# Side-chain requirements of a minibinder against *Anisakis simplex* protein roadkill

The surface covered by the binder is a largely helical patch of hydrophobic side chains, bordered by a lysine and a tyrosine. It belongs to protein roadkill of *Anisakis simplex*, named by orthology to a *Drosophila melanogaster* protein, and the sequence shown may be a single domain.

Target sequence: MLEYMYCGSTVNIENIVESVLALSEKYAIKPLKEFCSNCLASKINTNNLGKTAVIAEFYSLTPLIERCARYLSDNHSSVVGSKGWQELKKHNPGLVIRLLELSK

Starting 70-residue minibinder: MFKTPEEAIEYLKSPEVDIAGLFQAFFFLRKNGYSNEEIKKLLLKKAKKIPDEIYKEFKIFFKFIVENYN

Co-folded model of the target and the binder:
Amino acid sequence: MLEYMYCGSTVNIENIVESVLALSEKYAIKPLKEFCSNCLASKINTNNLGKTAVIAEFYSLTPLIERCARYLSDNHSSVVGSKGWQELKKHNPGLVIRLLELSK
Amino acid sequence: MFKTPEEAIEYLKSPEVDIAGLFQAFFFLRKNGYSNEEIKKLLLKKAKKIPDEIYKEFKIFFKFIVENYN
Repeated sequence: MLEYMYCGSTVNIENIVESVLALSEKYAIKPLKEFCSNCLASKINTNNLGKTAVIAEFYSLTPLIERCARYLSDNHSSVVGSKGWQELKKHNPGLVIRLLELSK
Repeated sequence: MFKTPEEAIEYLKSPEVDIAGLFQAFFFLRKNGYSNEEIKKLLLKKAKKIPDEIYKEFKIFFKFIVENYN
């Protein structure tokens, strides 16, 4: 297994991931961008699904969008009942439609 | 692009500071079996010479290594 193919167990990646993604874009560091995407995918939960999807759309992380949609499909009631989903509907309605279409 | 671990280590010891180079050296050394702790020691020596204009970016890079790869 490649040493950086999976995210460690630390909970702090969500606190710095946007800063790291911004650097990966600024300096065109593709392996770093892919690593951040994989780490975010491994930590998707009901509470962070909306934020994760927004990040994935902003940085064009198509595999991560698909993982968000799969999580929504597997956990539909919990996700759509969440405050994060209501905020996503209010601020990112196009992304909500995209996720619902992919989740089926 | 680094061809050997020695080349990447020499880069990390040098006074040259380039954020893309730091990431490239980090990933190359990890791929070649170096631990986060080994790379961290080299980075701490380099941190003493970081120009103010990229210091914030260097801190983000350093925090990423320390907090995510034990």

The binder initially rests its second and fourth helices against target residues including V20, L23, K26, Y27, I29, L32 and F35. Each round makes one substitution in the best design so far, called the incumbent. All structures and outcomes are computational predictions rather than measurements, and real binding may differ.

## Round 1: N68E

Binder N68, on helix 4, hydrogen-bonds to target T10. When N68E is introduced, the predicted complex is tighter, and the variant becomes the incumbent. The binder shifts, E68 makes a backbone-to-backbone hydrogen bond with target G8, and binder F64 leaves target I16. Since the new bond involves no side chain, the benefit may come from the repositioning.

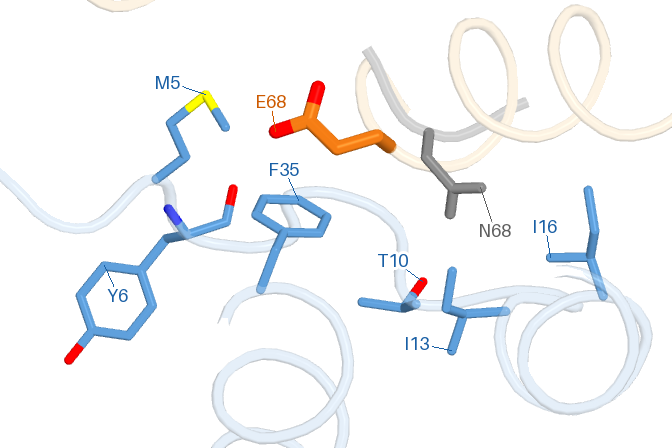
N68E, with the old side chain in gray, the new one in orange, and target M5, Y6, T10, I13, I16 and F35 in blue. In every panel, a dashed line is a polar contact in that particular model; the text follows the consensus of the predictions, so the two can differ.

## Round 2: F23I

Binder F23, on helix 2, lies against target L23, I29 and L32. The modeled complex suggests that F23I loosens binding, so F23 stays. Isoleucine keeps I29 and L32 but misses L23, and several helix 4 contacts rearrange. The shorter side chain probably spans this patch less well.

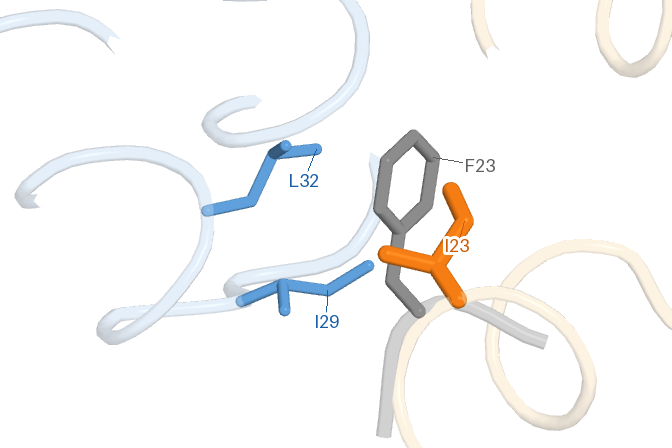
F23I beside target I29 and L32, with the old binder laid onto the new pose.

## Round 3: I65V

Binder I65, on helix 4, has no stable contact with the target. For I65V, the computed result is a loss of binding, and the incumbent stands. Valine also lacks a stable contact, and although the pose shifts, the contacts do not explain the loss.

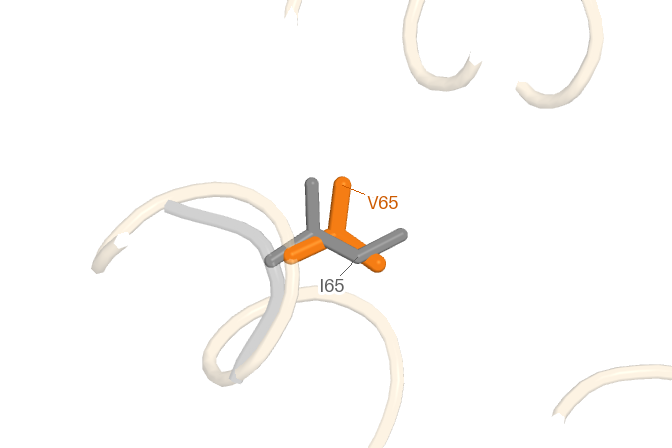
I65V, with the old binder laid onto the new pose and no target residue near enough to draw.

## Round 4: F64I

Binder F64, on helix 4, sits among target V20, L32 and F35. With F64I, the predicted interaction is severely undermined, and F64 is retained. The variant cannot be placed reliably on the target, suggesting that the large ring anchors the binder in this hydrophobic cluster.

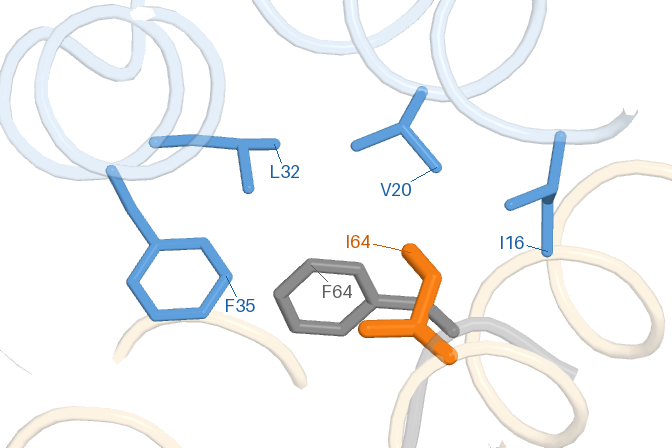
F64I laid onto the earlier design's pose, with target I16, V20, L32 and F35.

## Round 5: F61I

Binder F61, also on helix 4, makes no persistent target contact. For F61I, the model expects binding to rise, and the substitution is carried forward. In a shifted pose, I61 meets target L23 and L32. Binder F64 gains target I16 and V17, and binder I65 reaches L32, while binder F23 releases L23 and L32 and binder I60 leaves target S19. The compact, branched side chain may let helix 4 settle more snugly.

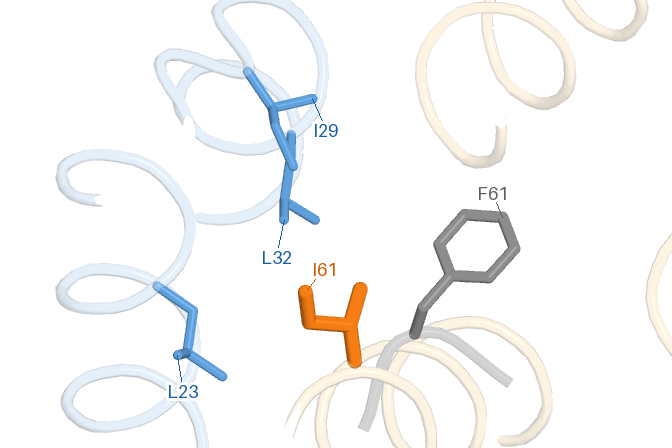
F61I with target L23, I29 and L32, the old binder laid onto the new pose.

## Round 6: F27E

Binder F27, on helix 2, covers target P31, L32 and F35. When F27E is introduced, the modeled complex is far weaker, and the incumbent is kept. Glutamate finds no lasting contact, although binder F23 picks up P31 and L32. A carboxylate is presumably a poor replacement for a broad ring on this nonpolar surface.

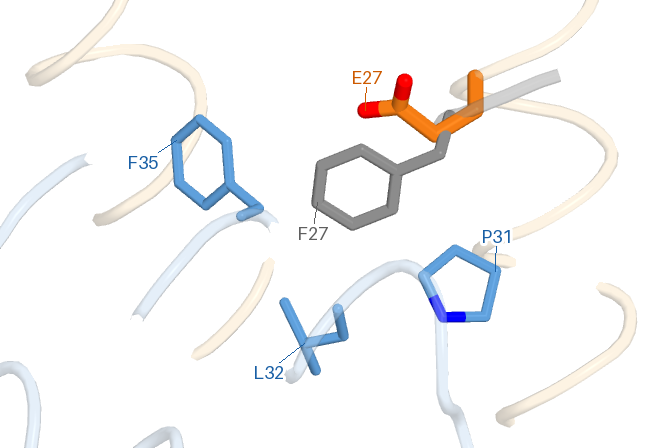
F27E with target P31, L32 and F35.

## Round 7: A20L

Binder A20, on helix 2, only grazes target Y27 and I29. The modeled complex suggests that A20L greatly loosens binding, so alanine remains. No reliable binding arrangement emerges, perhaps because the gap is too narrow for a larger side chain.

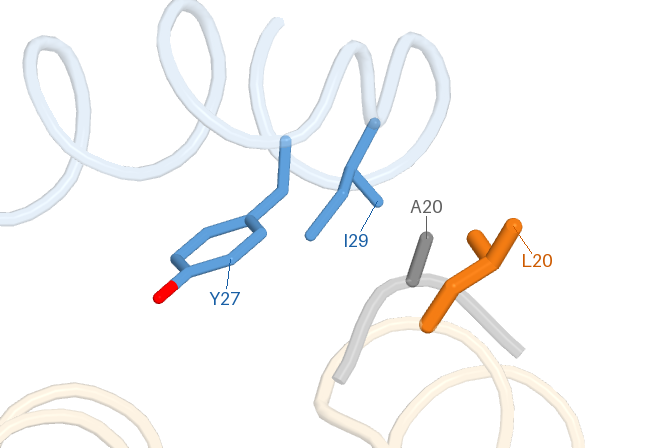
A20L with target Y27 and I29.

## Round 8: A20V

A20V puts a shorter branched residue at the same light contact with target Y27 and I29. The computed result is a large loss of binding relative to the incumbent, which stands. Again the binder's placement is uncertain. Together, the two variants suggest that a light contact need not imply spare room.

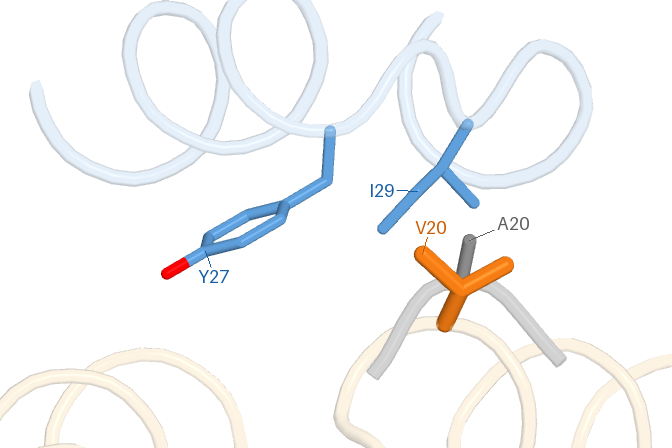
A20V with target Y27 and I29.

## Round 9: E57N

Binder E57, on helix 4, rests against target L23, K26 and Y27, forming a salt bridge with K26 and a hydrogen bond with Y27. Owing to E57N, the predicted interaction is strongly undermined, and E57 stays. Asparagine preserves the L23 and Y27 contacts, including the hydrogen bond, but loses K26. Glutamate's charge and reach therefore seem important.

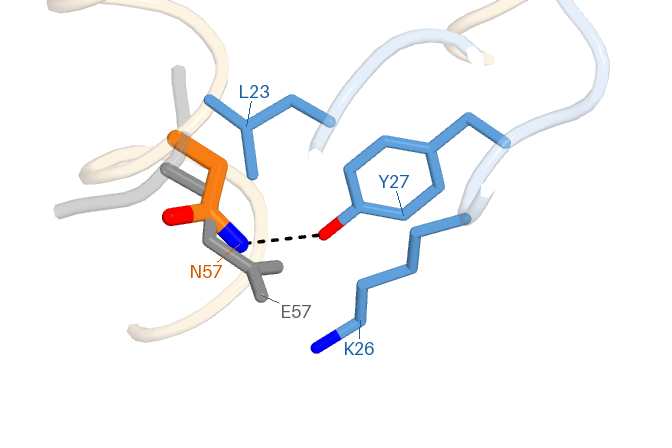
E57N with target L23, K26 and Y27.

## Round 10: I61L

Binder I61 bridges target L23 and L32. For I61L, the model expects binding to fall sharply, so isoleucine is retained. Leucine touches only L23. Binder F23 also loses target I29, and binder E68 loses the contact with target C39 and salt bridge with target K43 that it makes in the incumbent. Since the two residues are isomers, shape probably determines how the helix seats.

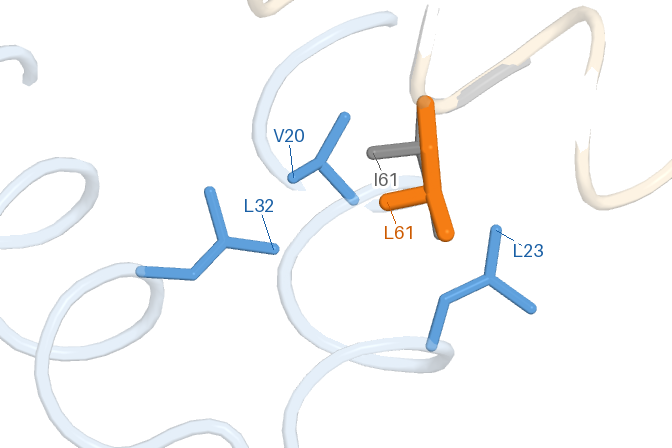
I61L with target V20, L23 and L32, the old binder laid onto the new pose.

## Round 11: F27L

F27L replaces the binder ring covering target P31, L32 and F35 with an aliphatic side chain. When it is introduced, the predicted complex is much weaker, and F27 remains. Leucine holds no stable contact, and binder I65 loses L32, although binder A20 and F23 gain contacts nearby. Hydrophobicity alone appears insufficient without the ring's reach.

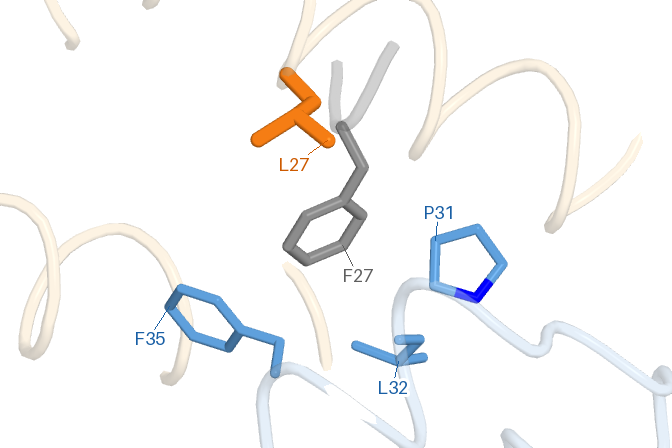
F27L with target P31, L32 and F35.

## Round 12: F27Q

F27Q presents a neutral, polar side chain to the same target patch of P31, L32 and F35. The modeled complex suggests far looser binding, leaving the incumbent unchanged. Glutamine merely brushes F35, and binder I65 again loses L32. All three replacements give up the ring's broad nonpolar face, the likely common cause.

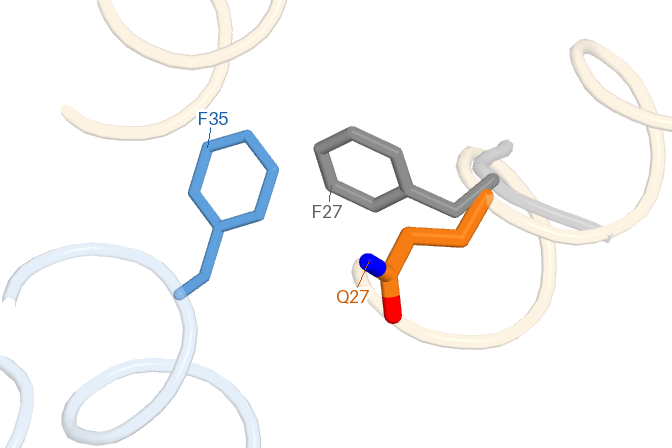
F27Q near target F35, with the old binder laid onto the new pose.

## Round 13: I65M

In the present incumbent, binder I65 contacts target L32. For the I65M variant, computed binding shows a large loss, and isoleucine stays. Methionine keeps L32 and adds target F35, so the contacts do not account for the result. An additional contact need not mean a better design.

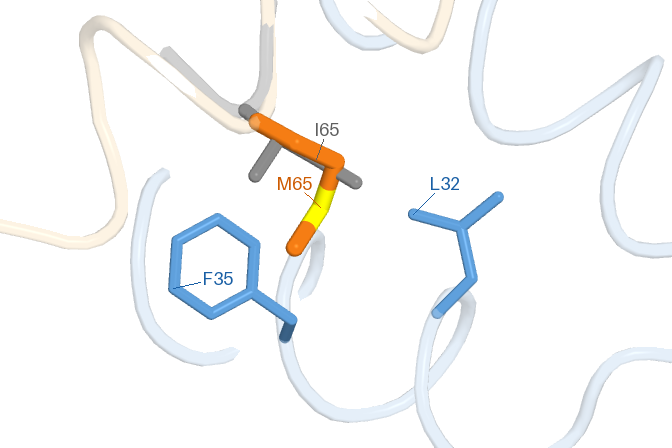
I65M with target L32 and F35.

## Round 14: F26W

Binder F26, on helix 2, has no sustained contact with the target. With F26W, the predicted interaction is reinforced, and the variant becomes the incumbent. Tryptophan makes no such contact either, leaving the gain unexplained at the interface. Better packing within the binder is one possibility.

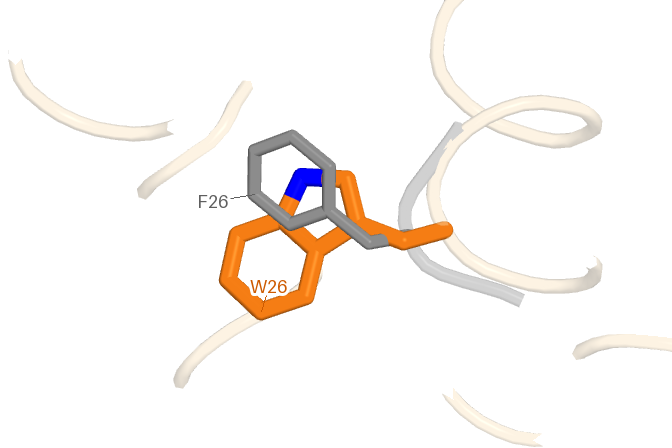
F26W, with no target residue near enough to draw.

## Round 15: E57A

Binder E57 still engages target L23, K26 and Y27. For E57A, the model expects binding to fall steeply, and glutamate is kept. The variant has no dependable pose. Alanine's side chain can form neither the salt bridge nor the hydrogen bond, consistent with glutamate helping to hold this edge of the interface.

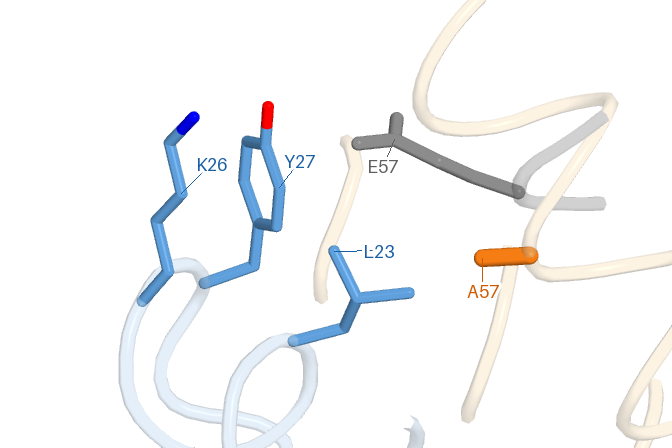
E57A with target L23, K26 and Y27.

## Round 16: I65V

I65V now enters a binder carrying I61 and W26, in which I65 only skims target L32. When it is introduced, the modeled complex is weaker, and the incumbent stands. Valine lightly touches L32 and F35, while binder F64 loses target C36 and binder E68 loses its salt bridge with target K43. Position 65 may act indirectly, through the seating of its neighbors.

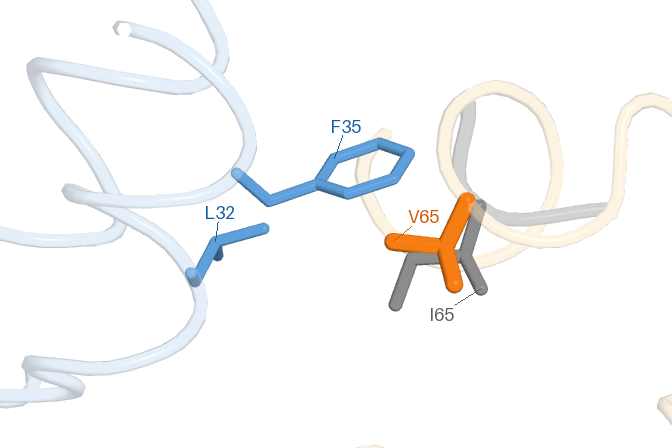
I65V with target L32 and F35.

## Round 17: Y69I

Binder Y69, in the loop after helix 4, leans on target F35. The modeled complex suggests that Y69I greatly loosens binding, so tyrosine is retained. Isoleucine makes no stable contact, binder F64 loses target C36, and the salt bridge from binder E68 to target K43 breaks. The aromatic contact plausibly steadies this end of the binder.

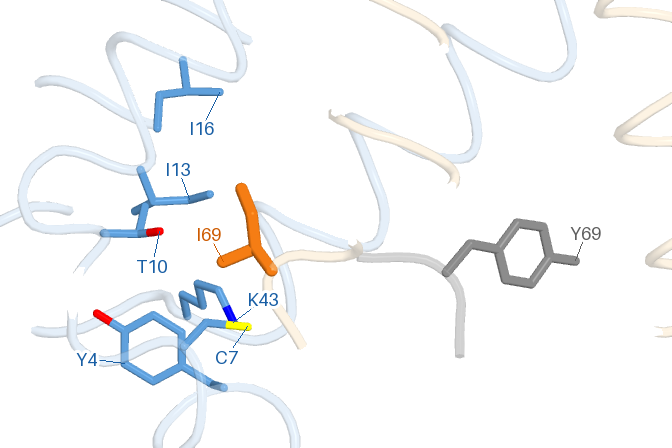
Y69I with target Y4, C7, T10, I13, I16 and K43, the old binder laid onto the new pose.

## The resulting design and the target's preferences

The best design overall is that of round 14, combining N68E, F61I and F26W. It is predicted to bind far better than the starting design, and its interface is modeled with confidence.

Final sequence: MFKTPEEAIEYLKSPEVDIAGLFQAWFFLRKNGYSNEEIKKLLLKKAKKIPDEIYKEFKIIFKFIVEEYN

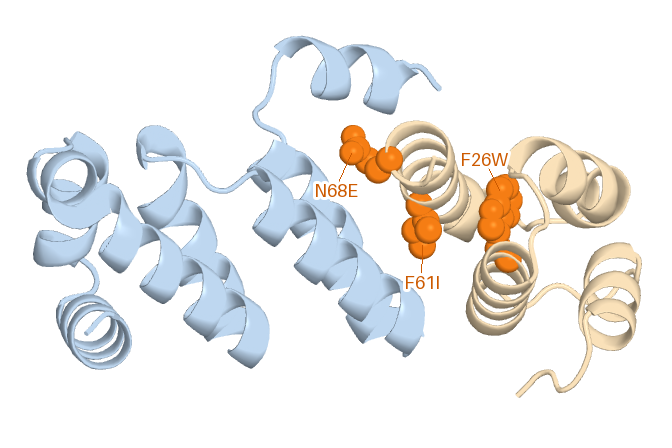
The final complex, with the target in pale blue, the binder in pale orange, and the side chains changed by F26W, F61I and N68E as orange spheres.

The predictions favor a hydrophobic interface flanked by glutamates. Three binder aromatics gather around target F35: F64 also reaches target I16, V17, V20, C36 and C39, F27 also covers target P31 and L32, and Y69 joins from the loop. Binder position 61 is best served by isoleucine against target L23 and L32. At the margins, binder E57 pairs with target K26 and hydrogen-bonds to Y27, while binder E68 pairs with target K43.

Among the binder residues compared, the model also prefers alanine at 20, phenylalanine at 23, tryptophan at 26 and isoleucine at 65, though the last two preferences lack a clear explanation. It disfavors enlarging A20, neutralizing E57, replacing the interface rings with aliphatic or polar side chains, and treating similar hydrophobic residues as interchangeable at 61 and 65.